Researcher: This site on FK506-binding protein 1 is a pocket lined with aromatic rings, with charged side chains and a proline-rich loop around its rim. A nanobody has to suit both the greasy interior and the mixed chemistry outside it.

The target sequence is MSEELPQIEIVQEGDNTTFAKPGDTVTIHYDGKLTNGKEFDSSRKRGKPFTCTVGVGQVIKGWDISLTNNYGKGGANLPKISKGTKAILTIPPNLAYGPRGIPPIIGPNETLVFEVELLGVNGQ

The starting nanobody is QLQLVESGGGLVQAGGSMRLSCAASGTIDNFIMGWHRQAPGKQRELVAKIFGEDTYYDDSVKGRFTISRDNTKNTVYLQMNSLKVEDTAVYYCAALHILIPKEYYWGQGTQVTVSS

A model of the two together, with the target as the first chain:
Amino acid sequence: MSEELPQIEIVQEGDNTTFAKPGDTVTIHYDGKLTNGKEFDSSRKRGKPFTCTVGVGQVIKGWDISLTNNYGKGGANLPKISKGTKAILTIPPNLAYGPRGIPPIIGPNETLVFEVELLGVNGQ
Amino acid sequence: QLQLVESGGGLVQAGGSMRLSCAASGTIDNFIMGWHRQAPGKQRELVAKIFGEDTYYDDSVKGRFTISRDNTKNTVYLQMNSLKVEDTAVYYCAALHILIPKEYYWGQGTQVTVSS
């Protein structure tokens, strides 16, 4: 249903003042893993951060929800992510690639685990 | 918009080899790159995919085809060895962004014809 939320664990606090809103551009380092620990992607290994627009359906829904604090609506046990935050996002399949996945990289109904670091919001 | 242009197709005898190239108009770092083929009267089918160091091959081409990429040239290759008549098809390059599902692009295709 529409209220399933990702799980967010804050590993390192950010500045607690700079937050992304829907339509903002963010710069992020991430490592994406399956629940069995297999890494499927890493911006760190490529040596350059990833930039995207959040809250607009450009990226998977779990990222949109996590990075915009549920489009500004918040949620039970949904910590905010500010610039400088390192967090672990556990994203259920319906907020990621669902029953289709992207085989063979990401199988059907995979829960994804992203270790993220929010480096900037709108170039700040 | 990422544009993909295939080249390298043509006529080859069974048992021969051929290398296809797919030149992209921009960086392919974040894209799952793939080759698909469509034989006459058949549905388009996946042949091979590559992302980072991970590769996947359809069972019909395992051991004969090799996908590779050169990110500095934004180019993906398909080396096809031990070609069979049933490999005859139009071969299409595809790109799917790993994090942006709407960024999915196709080339125009290159014909491969394997004669007996």

Modeller: With each chain numbered sequentially, not by an antibody scheme, the binder's CDR3 loop puts Leu99 among target Tyr30, Phe50, Trp63 and Phe114. CDR1 lies by target Arg46, while CDR2 meets target Lys38 and the loop around Pro104. All structures and outcomes here are computed predictions, untested by experiment.

Researcher: What happens with Asn30 to Glu in CDR1 and Ile100 to Pro in CDR3?

Modeller: The modelled interface deteriorates sharply. Asn30 grazes target Tyr30, Arg46 and Phe50, and Ile100 rests on target Phe50 and Gln58. The variant cannot be placed reliably, so its contacts are unknown. Proline may distort CDR3, but either substitution could be responsible.

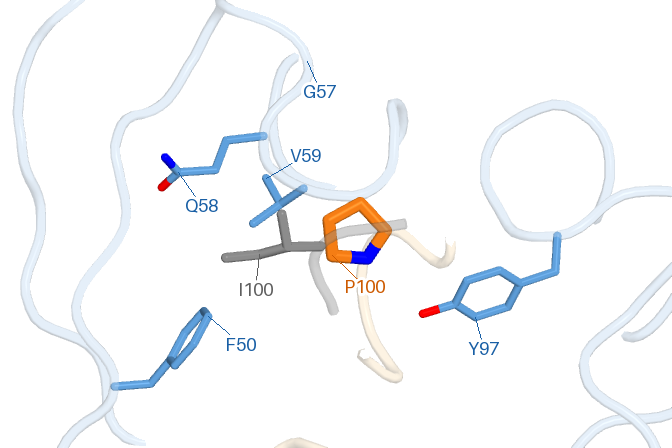
Ile100 to Pro, with the old side chain gray, the new one orange, and target residues including Phe50 and Gln58 blue. Only one of the repeated predictions is pictured each time, with dashes for its possible hydrogen bonds; the text follows the consensus of the predictions, so the two can differ.

Researcher: And Lys102 to Arg, in CDR3?

Modeller: The prediction is essentially unchanged. Lysine only brushes target Gly57, and arginine finds no lasting partner. The starting design remains the current lead.

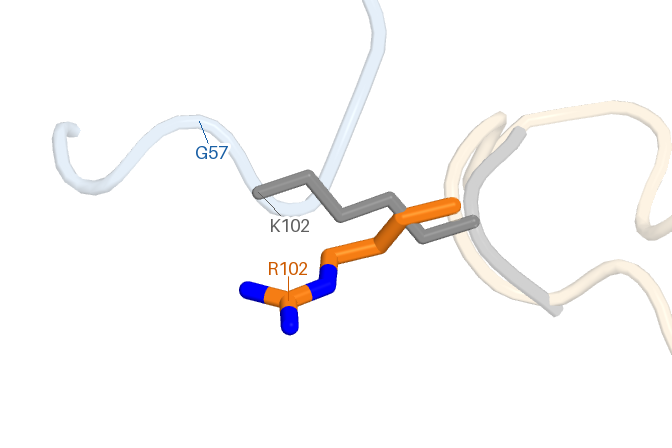
Lys102 to Arg, shown with target Gly57.

Researcher: What does Ile100 to Lys do?

Modeller: It brings a predicted gain and becomes the current lead. Lysine keeps the packing on target Phe50 and Gln58, reaches Cys52, and hydrogen-bonds to the backbone of Thr51. Binder Ile98 also picks up target Phe40. A longer, unbranched side chain seems to suit this edge of the pocket.

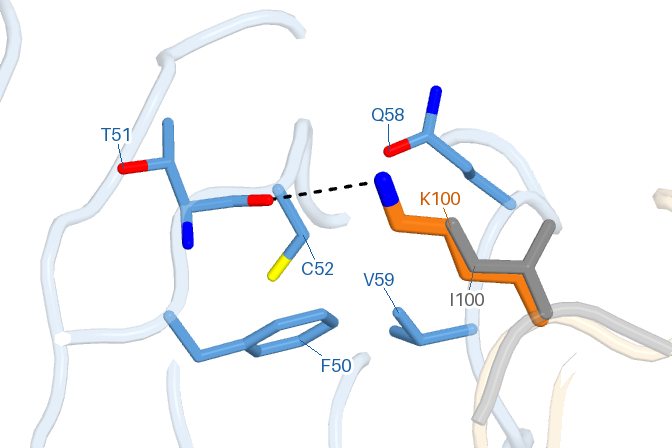
Ile100 to Lys, with target Phe50, Thr51, Cys52 and Gln58.

Researcher: How about Asp54 to Glu in CDR2?

Modeller: The modelled interface holds steady, and Asp54 stays. Either acid forms a salt bridge with target Lys38, so the extra methylene appears to add little.

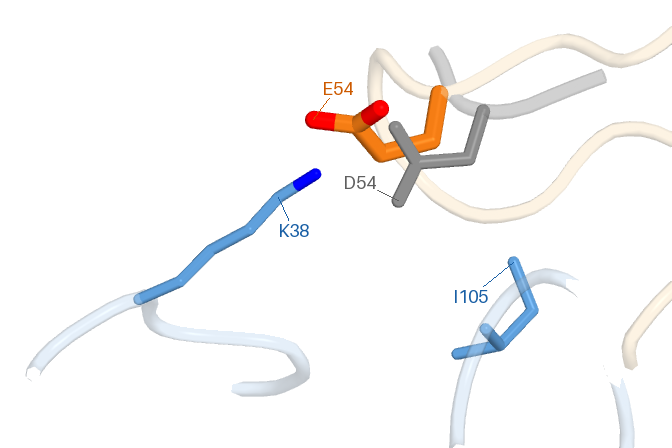
Asp54 to Glu, with target Lys38 and Ile105.

Researcher: And Tyr56 to Phe, in the same loop?

Modeller: There is no appreciable predicted change, so it is not kept. Both rings lie against target Pro104, which suggests that the hydroxyl is dispensable.

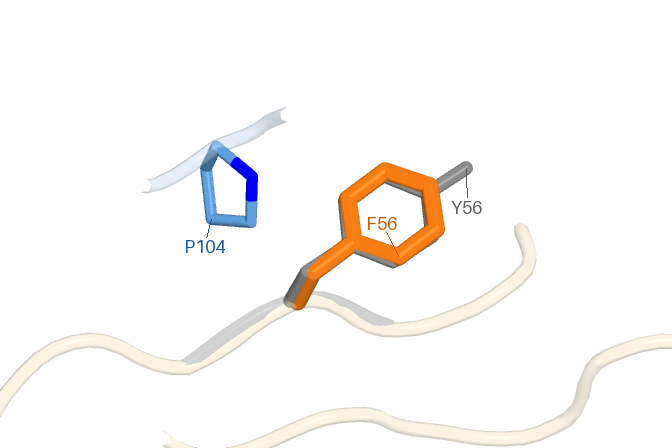
Tyr56 to Phe, shown with target Pro104.

Researcher: What comes of Asp29 to Trp in CDR1 with Leu99 to Trp in CDR3?

Modeller: A large predicted loss. Position 29 stays against target Arg46. Trp99 retains leucine's aromatic neighbours and its backbone hydrogen bond with target Ile60. It adds packing on target Phe40, Ile60 and Leu112, and hydrogen bonds to Tyr30 and Asp41. More contact need not mean a better fit: the indole may crowd the pocket, although Trp29 could also be costly.

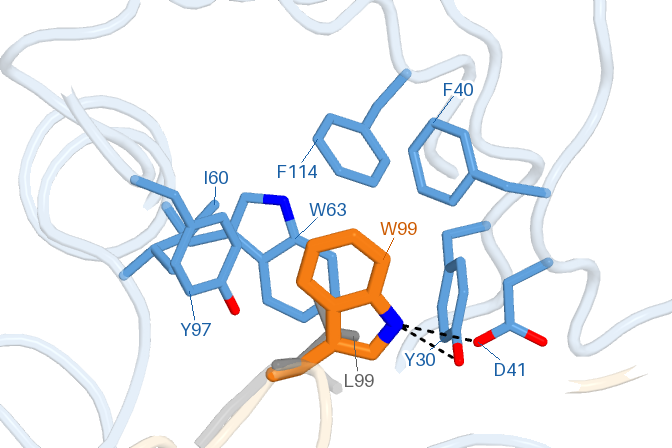
Leu99 to Trp, with target Tyr30, Phe40, Asp41, Ile60 and Trp63.

Researcher: What about Glu53 to Asp in CDR2, together with Lys100 to Ile?

Modeller: The modelled interface deteriorates markedly. Restoring isoleucine gives up target Cys52 and the hydrogen bond to Thr51, consistent with the earlier preference for lysine. Neither acid at binder position 53 has a stable target contact, but an indirect effect there remains possible.

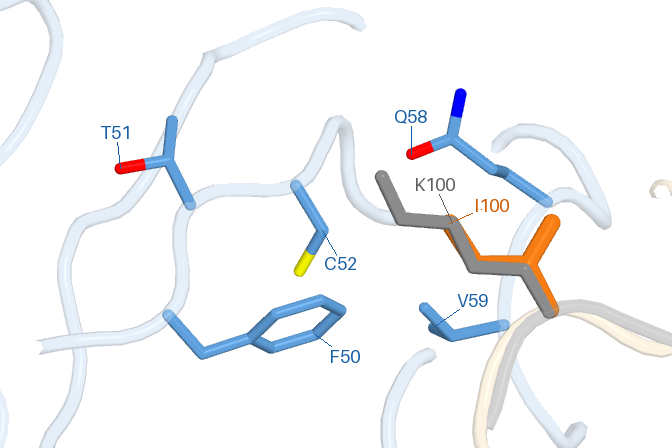
Lys100 to Ile, with target Phe50, Thr51, Cys52 and Gln58.

Researcher: How do Asn30 to Leu and, in CDR3, Glu103 to Lys fare?

Modeller: They give a predicted loss. In the current lead, Asn30 hydrogen-bonds to target Tyr30; leucine trades that for packing on target Arg46 and Phe50. Binder Lys49 also loses its hydrogen bond to the backbone of target Pro103. Binder position 103 has no persistent contact either way, though its charge reversal cannot be ruled out as a cause.

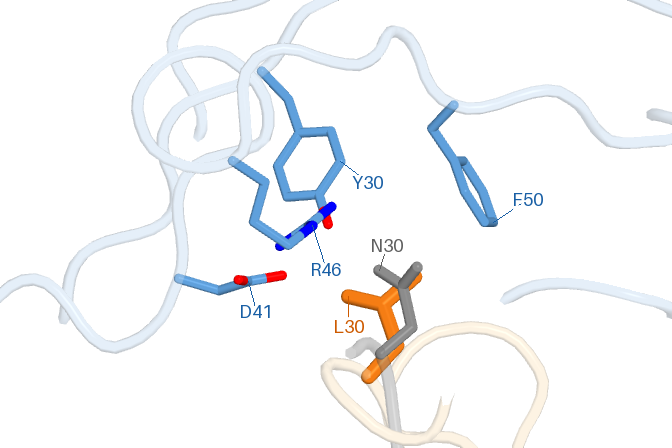
Asn30 to Leu, with target Tyr30, Arg46 and Phe50.

Researcher: And Asn30 to Arg alone?

Modeller: The prediction stays about level, so Asn30 remains. Arginine keeps the hydrogen bond to target Tyr30, adds one to the backbone of Lys48, and lies against Arg46 and Phe50. Binder Asp29 gains a salt bridge with target Arg46. However, the new positive charge sits near target Arg46 and Lys48, and repulsion may cancel the benefits.

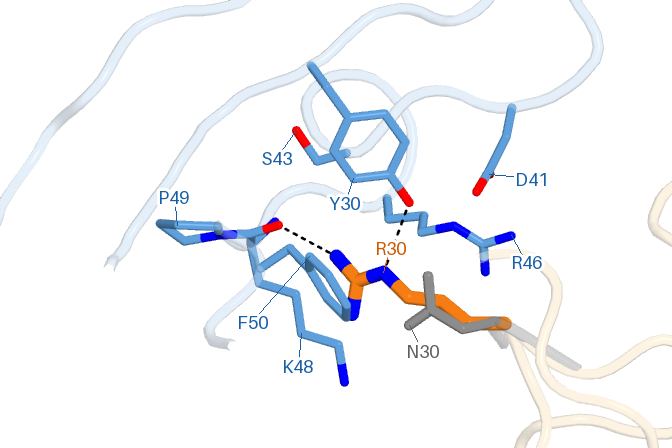
Asn30 to Arg, with target Tyr30, Arg46, Lys48 and Phe50.

Researcher: What follows from Ile32 to Leu in CDR1 plus Tyr56 to Ile?

Modeller: Neither a predicted gain nor a loss, and the pair is dropped. Ile32 touches target Ile102 and Ile105, whereas leucine reaches only Ile105. Ile56 still meets target Pro104, so that contact does not require a ring. The salt bridge from binder Asp54 to target Lys38 disappears without an evident net cost.

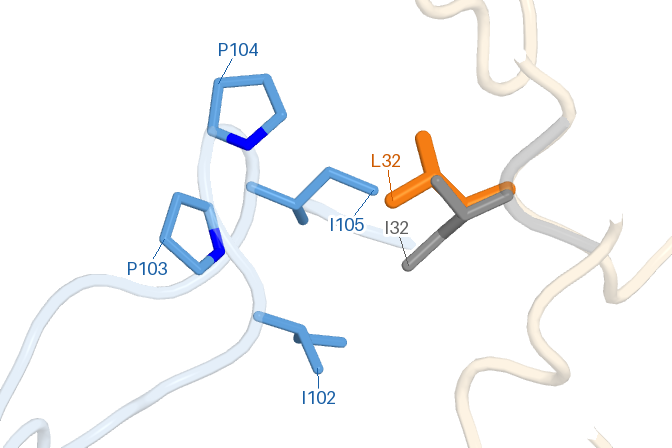
Ile32 to Leu, with target Ile102, Pro103, Pro104 and Ile105.

Researcher: What about Phe51 to Ile in CDR2 with Leu99 to Tyr?

Modeller: The predicted loss is large. Phe51 normally rests on target Asp41 and Ile105, with Leu99 in the aromatic pocket, but this variant has no dependable placement to compare. Burying a larger, more polar side chain at 99 or removing the ring at 51 could each explain it.

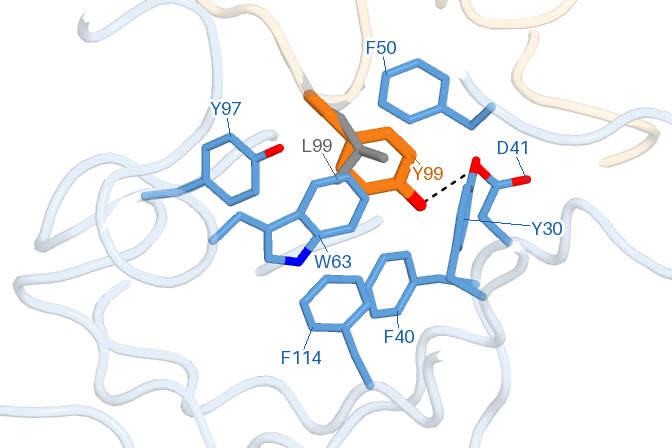
Leu99 to Tyr, with target Tyr30, Phe50, Trp63 and Phe114.

Researcher: And Lys100 to Met with Lys102 to Arg?

Modeller: The modelled interface is much the same, and both lysines stay. Methionine lacks the hydrogen bond to target Thr51 but keeps Phe50, Cys52 and Gln58 and adds Val59. Arg102 now hydrogen-bonds to the backbone of target Gly57. Reach may matter more than charge at position 100, unless the arginine is compensating.

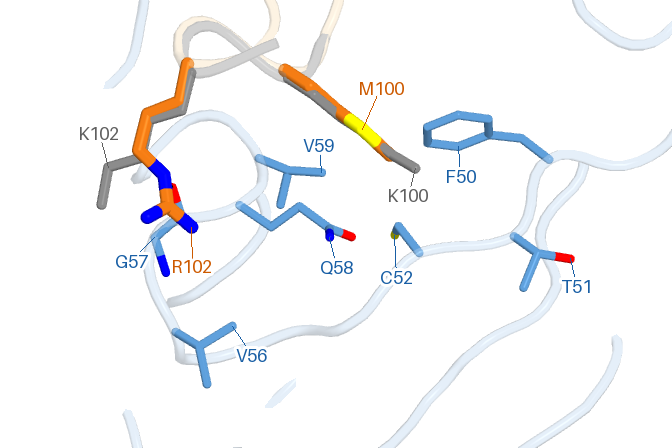
Lys100 to Met and Lys102 to Arg, with target Phe50, Cys52, Gly57 and Val59.

Researcher: How does Tyr56 to Phe go with Leu99 to Phe?

Modeller: The modelled interface deteriorates steeply. Phe56 keeps target Pro104. Phe99 retains leucine's pocket contacts and adds target Phe40, while binder Pro101 loses target Val59. Since Phe56 alone is neutral, Phe99 is the likely cause. Every trial with an aromatic residue at 99 fares poorly, suggesting that a ring seats CDR3 less well than leucine does.

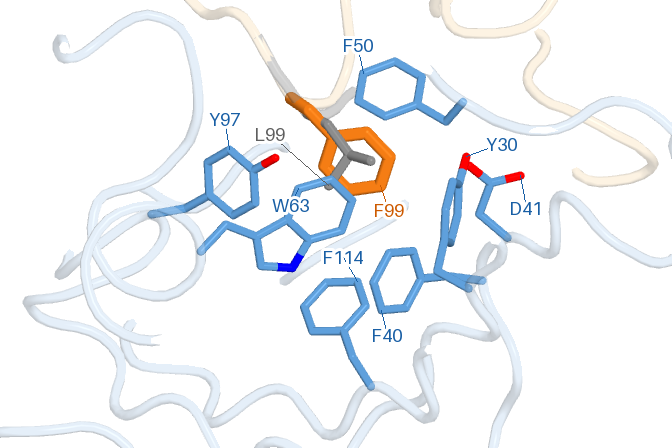
Leu99 to Phe, with target Tyr30, Phe40, Phe50, Trp63 and Phe114.

Researcher: What about Phe51 to Tyr with Asp54 to Glu?

Modeller: The modelled interface improves, and both substitutions enter the current lead. Tyr51 keeps target Ile105, exchanges Asp41 for Phe40 and Pro104, and hydrogen-bonds to the Phe40 backbone. Glu54 maintains the salt bridge with target Lys38 and also touches Pro104. The hydrogen bonds from binder Asn30 and Lys49 are lost, with those residues now resting on target Arg46 and Pro104, respectively. Glu54 alone is neutral, which points to the tyrosine hydroxyl, though the pair may cooperate.

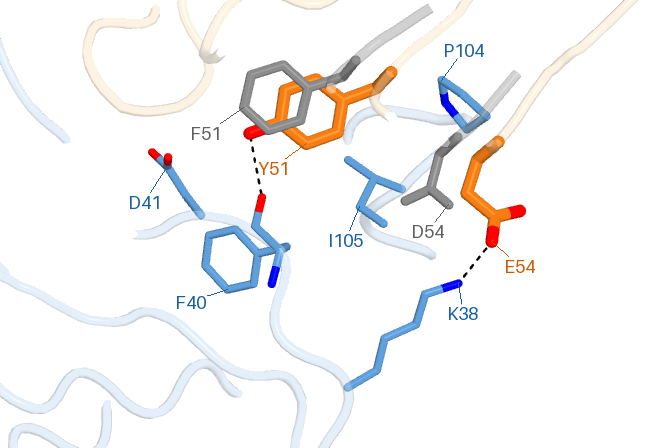
Phe51 to Tyr and Asp54 to Glu, with target Lys38, Phe40, Pro104 and Ile105.

Researcher: And Asp29 to Gln with Tyr56 to Leu?

Modeller: That is a predicted gain, and both are carried forward. Gln29 lies against target Arg46, as the aspartate does. Tyr56 by now only skims target Pro104, whereas leucine settles on Pro103. An aliphatic side chain may fit this loop more snugly, but the trial does not separate the two substitutions.

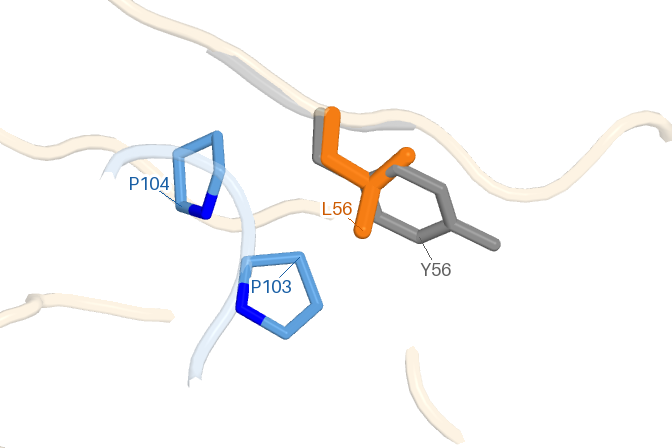
Tyr56 to Leu, with target Pro103 and Pro104.

Researcher: What does Lys49 to Ile do in CDR2?

Modeller: It causes a large predicted loss. Both side chains touch target Pro104, so that contact does not explain it. Nearby, binder Tyr51 switches its hydrogen bond from the target Phe40 backbone to Asp41, Leu56 slips from target Pro103 to Pro104, and Glu54 leaves Pro104. Lysine may help hold CDR2 in register.

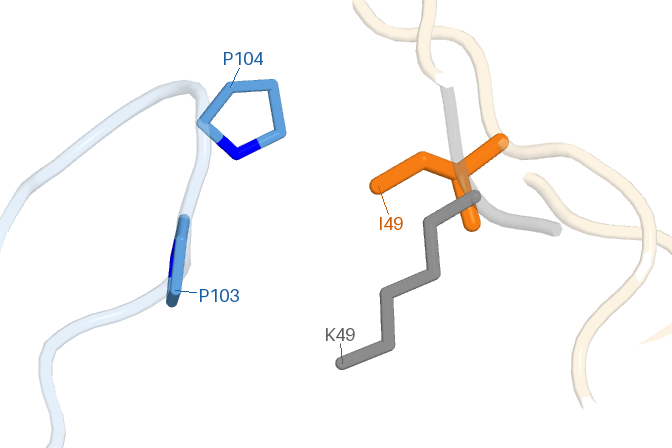
Lys49 to Ile, with target Pro103 and Pro104.

Researcher: How about His97 to Trp and Lys102 to Thr, both in CDR3?

Modeller: The modelled interface deteriorates severely. Trp97 keeps histidine's contact with target Phe50, adds Arg46, and hydrogen-bonds to Tyr30 and Asp41, while binder Gln29 loses target Arg46. Thr102, like the lysine, makes only glancing contact. The bulky indole may displace CDR1, although its effect is not isolated.

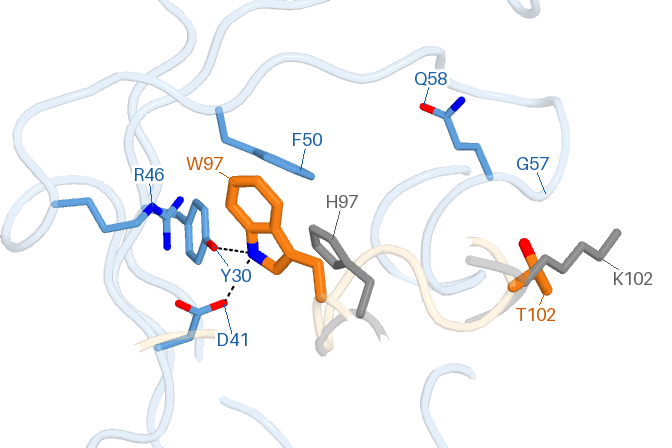
His97 to Trp and Lys102 to Thr, with target Tyr30, Asp41, Arg46, Phe50 and Gly57.

Researcher: And Gln29 to Ser with Glu54 to Asp?

Modeller: The prediction hardly moves, so the current lead stands. Serine is left just brushing target Arg46, and Asp54 preserves both the salt bridge with target Lys38 and the contact with Pro104. These positions seem to tolerate shorter side chains.

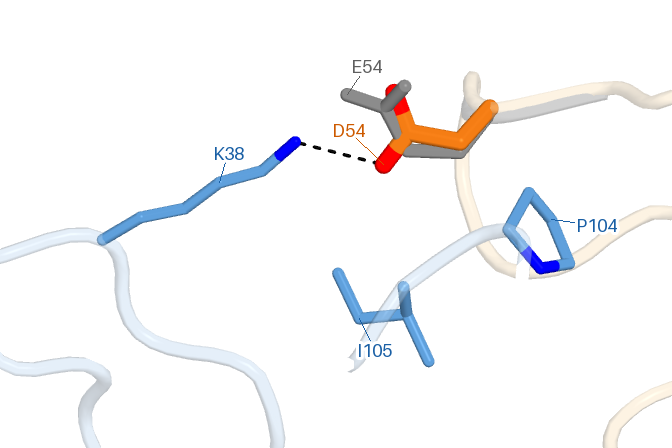
Glu54 to Asp, with target Lys38, Pro104 and Ile105.

Researcher: Which design comes out best overall?

Modeller: The one carrying Asp29 to Gln, Phe51 to Tyr, Asp54 to Glu, Tyr56 to Leu and Ile100 to Lys. It shows a large predicted gain over the start, and its interface is modelled with confidence.

Its sequence is QLQLVESGGGLVQAGGSMRLSCAASGTIQNFIMGWHRQAPGKQRELVAKIYGEETLYDDSVKGRFTISRDNTKNTVYLQMNSLKVEDTAVYYCAALHILKPKEYYWGQGTQVTVSS

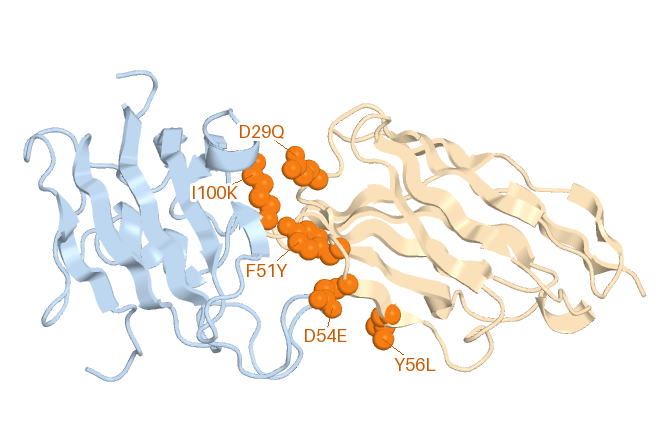
The whole final complex, with the target pale blue, the binder pale orange, and side chains that differ from the start as orange spheres.

Researcher: So what does this target want from a binder?

Modeller: In CDR3, the predictions favor leucine at 99, its side chain in the aromatic pocket and its backbone paired with target Ile60. Beside it, His97 covers target Phe50, and Ile98 makes a backbone hydrogen bond to target Tyr97. Position 100 suits a long, unbranched side chain: lysine, or perhaps methionine.

In CDR2, they favor Lys49 against target Pro104, tyrosine at 51 to reach the target Phe40 backbone, and either acid at 54 facing target Lys38. Leucine at 56, on target Pro103, does well in combination with a neutral polar residue at 29, near target Arg46.

They argue against aromatic residues at 99 and isoleucine at 49 or 100. Tryptophan at 29 or 97, proline at 100, isoleucine at 51 and leucine at 30 are also suspect, though each appears only in a paired trial. Overall, the predictions favor a moderately sized aliphatic anchor and well-placed hydrogen bonds around the rim over extra bulk in the pocket.